A tryptophan sits on a strand of our target, the surface-adhesin protein E-like domain-containing protein from Gemmatimonadota, at a site that also offers a tyrosine and many charged side chains. Against it we have a 65-residue minibinder with three helices. All structures and binding effects here are computed, not measured, and may be mistaken.

Target sequence: MIRYATRIALIALLACLVNPVPARAQAPWRQVYKDADVTVIFDTASLALQSPGTWTTVTSWDYARPRITEQKKQYSRLVERAYVRCSPVRVKRVRSTVYAANNVLVRDEGEVDPRDQAHMVWDRPKQGTSGKNAFESVCGIIAKRATGKSAPAAAAPTKTAPKKAAPKATAKKTATR

Starting binder: METPEEEVERLLRMFKEAQATGHDVLSLQRQMKKFAEKVKTDKPYDTPEARALLKAYDKWKKERQ

Computed backbone of the complex, before any changes:
């Protein structure tokens, strides 16, 4: 009996060492567009239903070459909060924050005042732009979320936690509520 | 200090880039809103070039609705 207990403990230790928890806490950022000038990543953890058909999104636009603000300061990363409607893609951008290298804050004018947001028009990105391609991909991810097929609550359903089929409340995690 | 003419040139560059890339649009929108207020209230800003820029920007916004 002692010999079996020792072997079982050893196997469990080896499983822990060689089967690390998958990087399911994988960076909340998912690449949605890339070309020679820019890489766009989307924060899937921040995705939230704002109202029927309208989603809150956060994207990061990582430029290959530094860009310059109106005050002649360099930045290489733009983080944008926007409302998105799909089919067709329409975007209402409400916050833009720019960073230099090493995420040093360069400019943040805050969120557009809610009263002003109500009067902003929905922007349809032009075909053939990085803006259109990025938000088309974001809308693909939104469509999967809306059907419930790829809910982030699956952050737990790895090879280590498949039986956690318990809570049906994953849909209740939308920020619109 | 930036002159009215220099501001028009900078905003036109920002506008052209936003048209070409489809991003960094919120900064352009905020700067154009501030500029439109200057054109309404400050005579050195009320020039044909400034009015043309604002008109082109408004047309561009409408086309993207």

Each design makes one change to the running best, which at first is the starting binder.

## Design 1: R64H

What happens when histidine replaces R64 in the binder's third helix? The arginine forms a salt bridge with the target's D123 and a backbone hydrogen bond with its R124, and lies near the like charge of its R93.

Prediction: the design ranks about level with the start, which remains the running best. H64 keeps only the backbone bond. Losing an attraction and a repulsion together may even out.

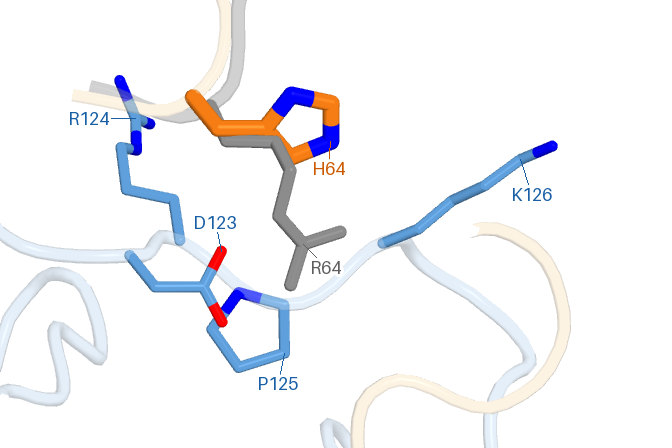
R64H near the target's D123 and R124, with the old side chain in gray, the new one in orange and target residues in blue. The close-ups each come from a single predicted structure, whose polar contacts are dashed; some don't hold up in repeat predictions, and the text doesn't count them.

## Design 2: A20I

How does a bigger side chain fare at A20, in the first helix? The alanine only grazes the target's T129.

Prediction: binding is essentially unchanged, so the change is dropped. Isoleucine also just brushes T129, and the binder's Q65 loses its backbone hydrogen bond to the target's R124. The added bulk seems to find little to rest against.

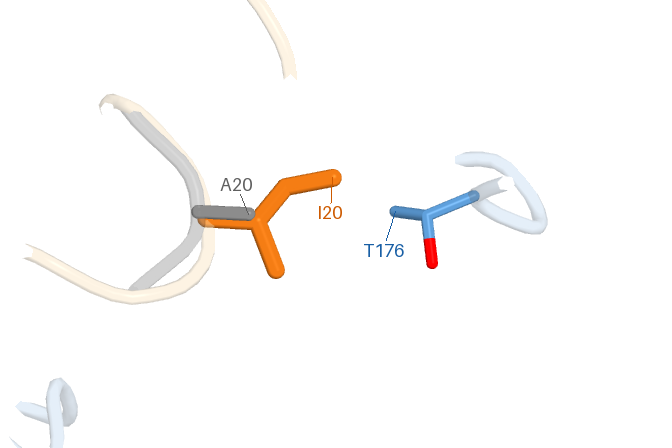
A20I, shown with the target's T176.

## Design 3: D24V

What if D24, in the loop after the first helix, becomes valine? The aspartate hydrogen-bonds to the target's Y75 and lies against its L78.

Prediction: this design ranks far higher and becomes the running best. V24 itself makes only glancing contact with the target's R93 and D123, but its neighbors shift. The binder's H23 leaves the target's Y63 to pack against and hydrogen-bond with E80. The backbone of binder T21 gains a bond to the target's T129, while that of binder G22 loses one to R93. The benefit probably comes from the loop settling differently, perhaps helped by removing a negative charge near the target's acidic residues.

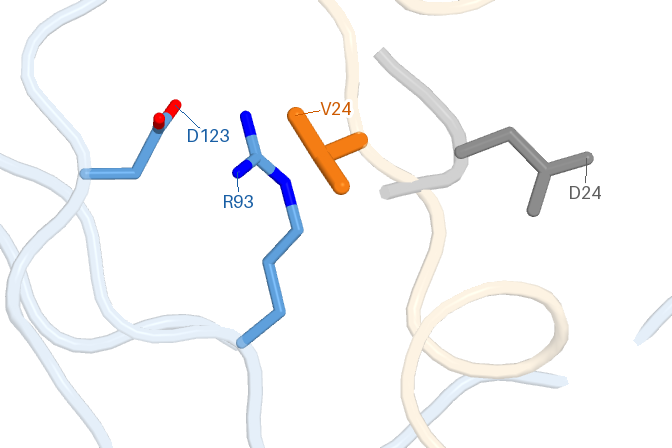
D24V beside the target's R93 and D123, with the old binder laid onto the new pose.

## Design 4: T21A

What does trimming T21 to alanine do? At the end of the first helix, this threonine uses its backbone to hydrogen-bond with the target's T129, S130 and G131.

Prediction: the design ranks much lower and is set aside. A21 retains all those bonds, and the binder's V24 even adds a backbone bond to the target's R93, so the contacts do not explain the drop. Threonine may help shape the end of the helix.

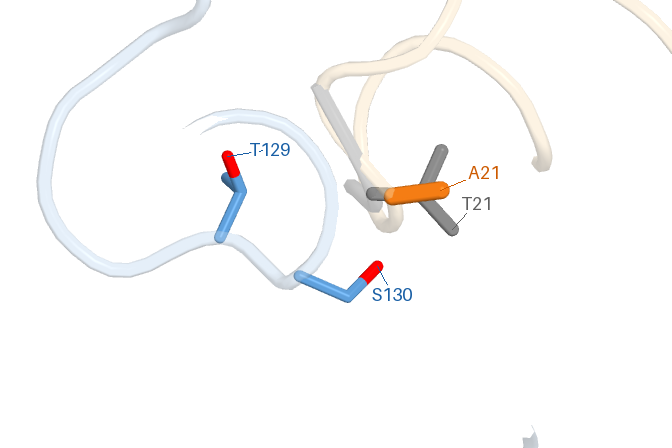
T21A next to the target's T129 and S130.

## Design 5: V25I

Does an extra carbon matter at V25? This loop valine rests on the target's L78.

Prediction: there is no real difference, and valine stays. Isoleucine rests on the same leucine. Elsewhere, binder E17 packs against the target's R67 and the V24 backbone bonds to its R93. Either hydrophobic side chain appears to cover L78 adequately.

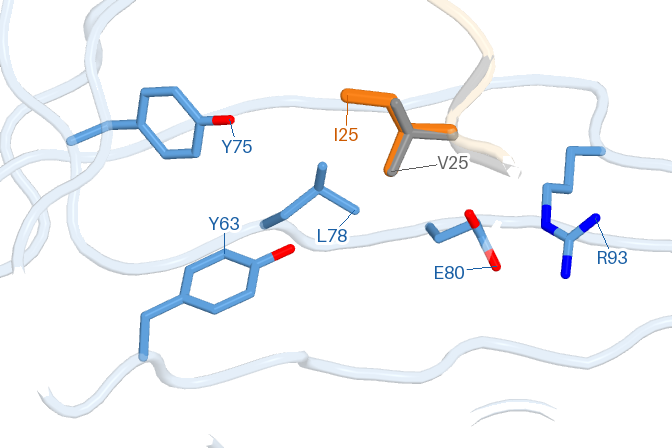
V25I with the target's L78 and nearby Y63, Y75, E80 and R93.

## Design 6: Q65E

How does the binder's C-terminal residue respond to a negative charge? Q65 lies against the target's V121.

Prediction: the ranking holds steady, and the change is not kept. Glutamate lies against V121 too. The two side chains are nearly the same shape, which is probably all this contact depends on.

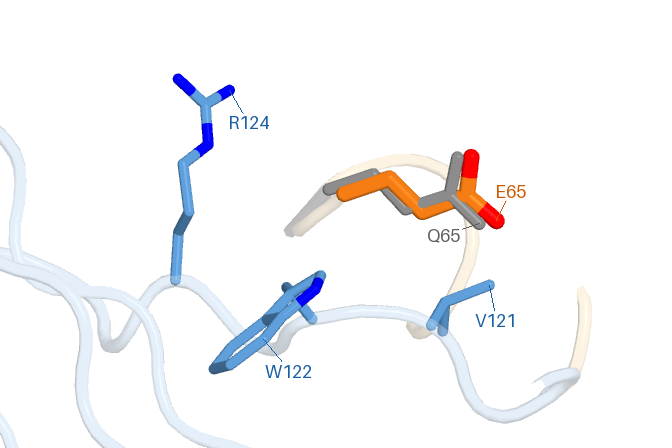
Q65E beside the target's V121, W122 and R124.

## Design 7: L26V

What comes of shortening L26 to valine? In the binder's second helix, the leucine packs against the target's R95 and V112.

Prediction: with valine, predicted binding is weaker, so leucine remains. V26 touches the target's R93, R95 and S96 but no longer V112. Shorter reach could be the cause, as could branching at the beta carbon, right next to the backbone, which helices tend to disfavor.

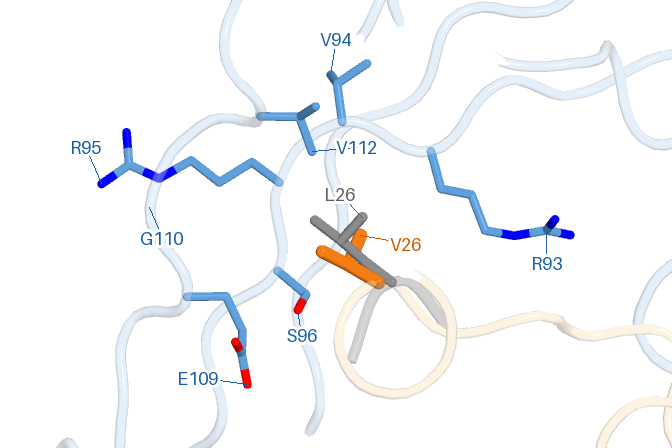
L26V facing the target's R93, R95, S96 and V112.

## Design 8: L26I

And how does isoleucine, leucine's isomer, do at position 26? It replaces the same leucine, in contact with the target's R95 and V112.

Prediction: it ranks below the running best and is discarded. I26 keeps both contacts and adds the target's R93 and V94, while binder E17 packs against R67. Reach alone therefore cannot explain both losses. The beta branch shared by valine and isoleucine is the likelier cause.

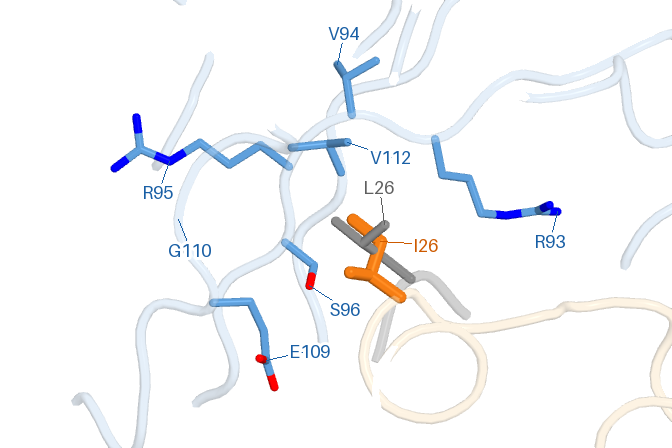
L26I among the target's R93, V94, R95 and V112.

## Design 9: H23Q

What happens if the loop's H23 becomes glutamine? The histidine packs against the target's tryptophan, W61, and against E80, to which it also hydrogen-bonds.

Prediction: predicted binding weakens, and histidine is retained. Q23 still touches W61, but loses E80 and bonds to the target's Y63 instead. A flexible amide seems an incomplete substitute for a polar ring that engages both W61 and E80.

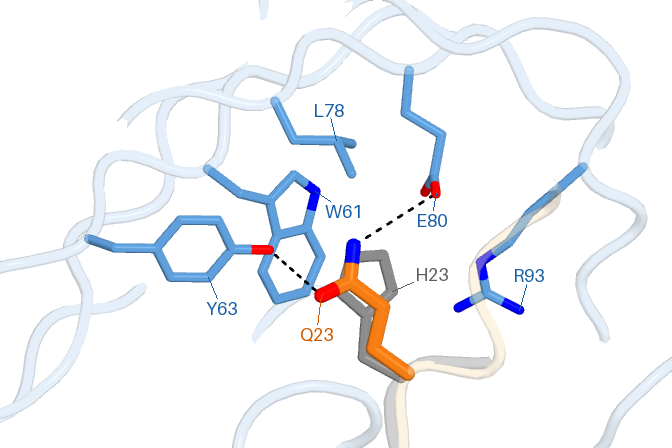
H23Q near the target's W61, Y63 and E80.

## Design 10: H23W

How about a larger ring at position 23? Tryptophan takes over from the histidine that contacts the target's W61 and E80.

Prediction: the design falls far below the running best and is dropped. No reliable bound pose emerges, so there are no new contacts to interpret. Tryptophan can donate a hydrogen bond, but its double ring may be too bulky here.

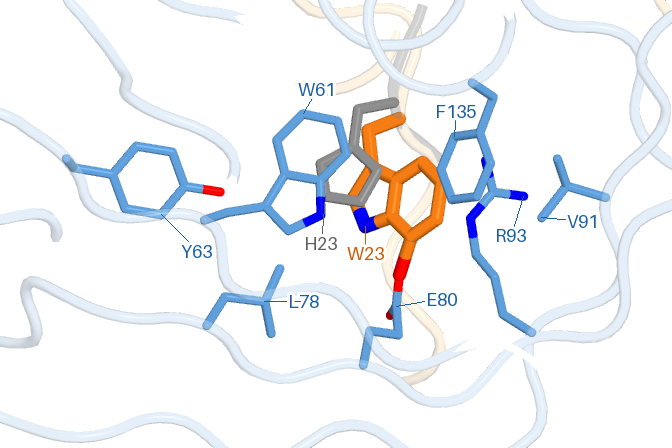
H23W with the target's W61, Y63, E80 and F135.

## Design 11: H23F

Where does phenylalanine land? It is closer in size to H23, whose ring lies on the target's W61 and bonds to E80.

Prediction: it ranks much lower, and histidine stays. The binder's placement is again uncertain. A ring with no polar atoms cannot hydrogen-bond to E80, which suggests that being aromatic is not enough.

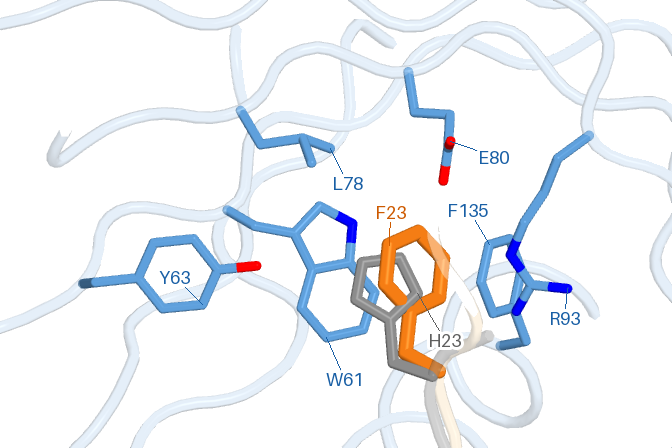
H23F with the target's W61, L78, E80 and R93.

## Design 12: R10P

What does proline do at R10, within the first helix? The arginine leans on the target's E70.

Prediction: the ranking barely moves, so the running best stands. P10 also leans on E70, and the binder's R13 now packs against the target's I68 and bonds to the backbone of I68 and T69. Proline usually strains a helix, and these new contacts may offset that cost.

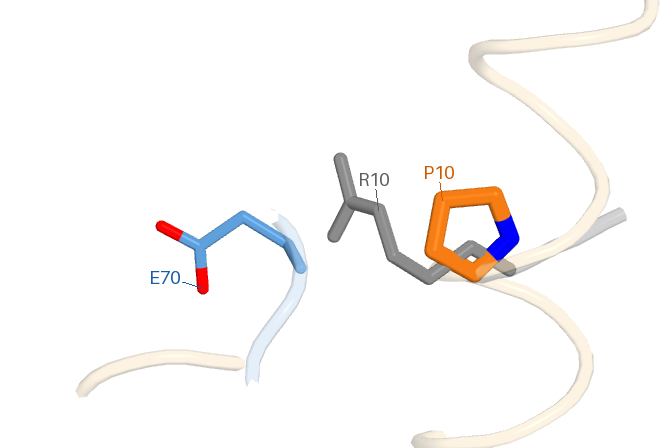
R10P beside the target's E70.

## Design 13: H23I

How does a branched hydrophobic side chain fare at position 23? Isoleucine replaces the histidine's ring against the target's W61 and E80.

Prediction: predicted binding is far weaker, and the change is abandoned. The computed pose is too uncertain to read. Taken together, the substitutions suggest that this spot suits a compact polar residue, with glutamine a partial match and larger or greasier side chains a poor one.

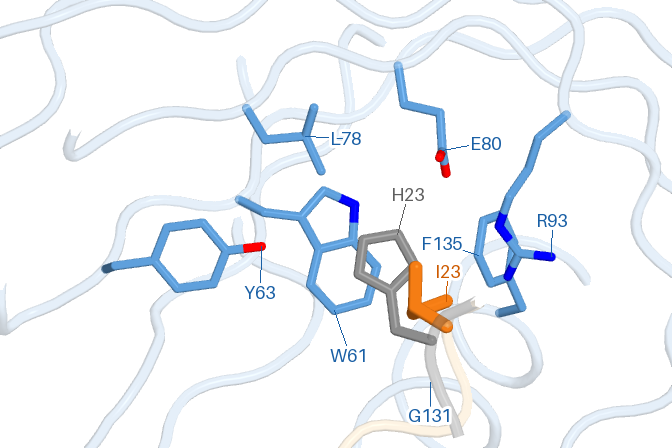
H23I with the target's W61, Y63, L78 and E80.

## Design 14: E17H

What follows when histidine replaces E17 in the first helix? The glutamate forms a salt bridge with the target's R67.

Prediction: the two designs rank about equally, and glutamate is kept. H17 hydrogen-bonds to R67 and packs against it, which apparently makes up for the lost charge pair.

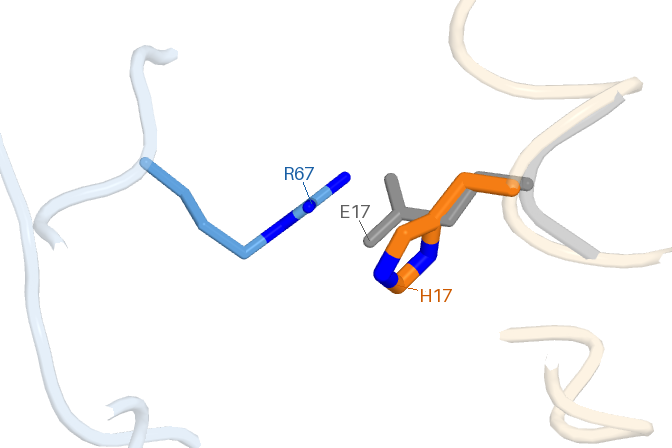
E17H next to the target's R67.

## Design 15: L26Q

What about a polar side chain at position 26? Glutamine replaces the leucine that sits against the target's R95 and V112.

Prediction: the design is on a par with the running best and does not replace it. Q26 packs against the target's R95 and E109, and hydrogen-bonds to the S96 side chain and the backbone of S96 and G110. The binder's R30 trades a bond to the E109 backbone for a salt bridge with the target's E70, coming close to the like-charged R107. Glutamine, like leucine, has no beta branch, supporting the idea that shape matters more here than hydrophobicity.

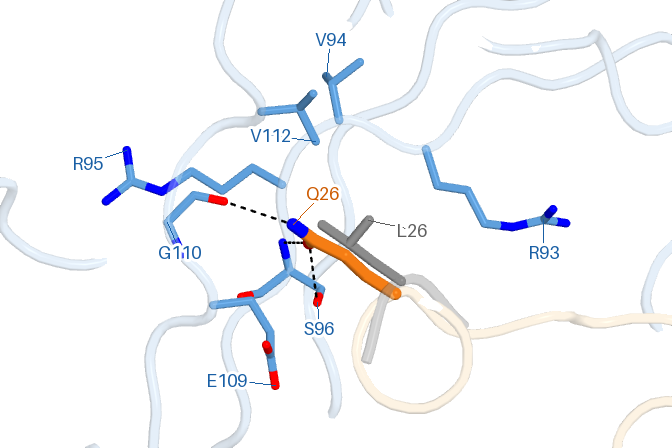
L26Q among the target's R95, S96, E109 and G110.

## Design 16: R64Q

How does glutamine do at position 64? In the running best, R64 has a salt bridge with the target's D123 and a backbone hydrogen bond with its R124.

Prediction: the design ranks higher and takes over as the running best. Q64 gives up the salt bridge, packs against the target's V121 and hydrogen-bonds to the R124 backbone. Binder K61 also meets V121, while V24 packs against the target's D123 and bonds through its backbone to R93. Binder Q65 loses V121, and T21 its bond to T129.

The neutral amide may let the helix end settle better against this target loop. Removing the charge is probably not the whole story, since histidine made no difference, although that was on the starting binder.

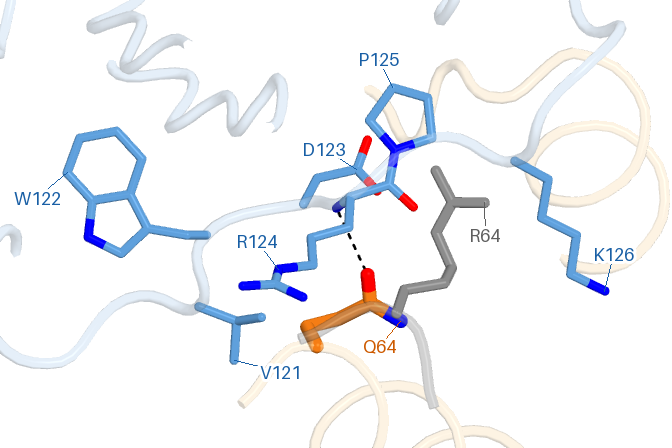
R64Q beside the target's V121, D123 and R124.

## What the target wants

The best design overall is D24V+R64Q. It ranks far above the start, and its interface is predicted with confidence.

Final binder: METPEEEVERLLRMFKEAQATGHVVLSLQRQMKKFAEKVKTDKPYDTPEARALLKAYDKWKKEQQ

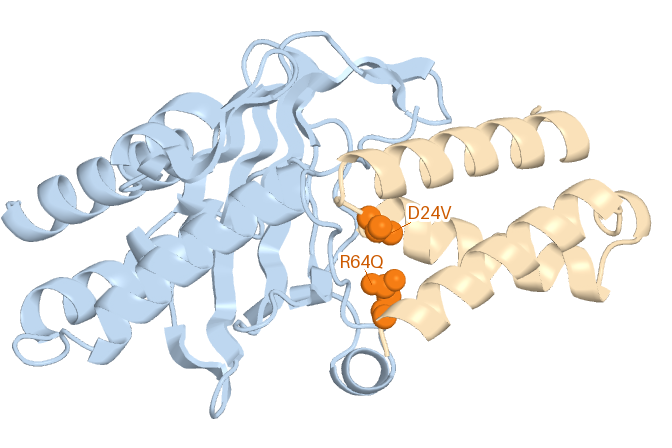
The final complex, with the target in pale blue, the binder in pale orange and the side chains that differ from the start as orange spheres.

The predictions favor a carefully fitted region from binder positions 21 to 26. Keep threonine at 21, whose backbone meets the target's S130 and G131, and histidine at 23, against its W61 and E80. Valine is preferred to aspartate at 24, and valine or isoleucine at 25 covers the target's L78. Position 26 does best with leucine or glutamine against the target's R95.

At the binder's far end, the predictions favor glutamine at 64, joining W60 and K61 on the target's V121. Binder S27 and R30 also bond to the target's E109, though neither was varied. Positions 10, 17, 20 and 65 tolerate the substitutions tried.

The choices to avoid, as modelled, are alanine at 21, a beta-branched residue at 26, and any of the tested replacements for histidine at 23, especially bulky or hydrophobic ones.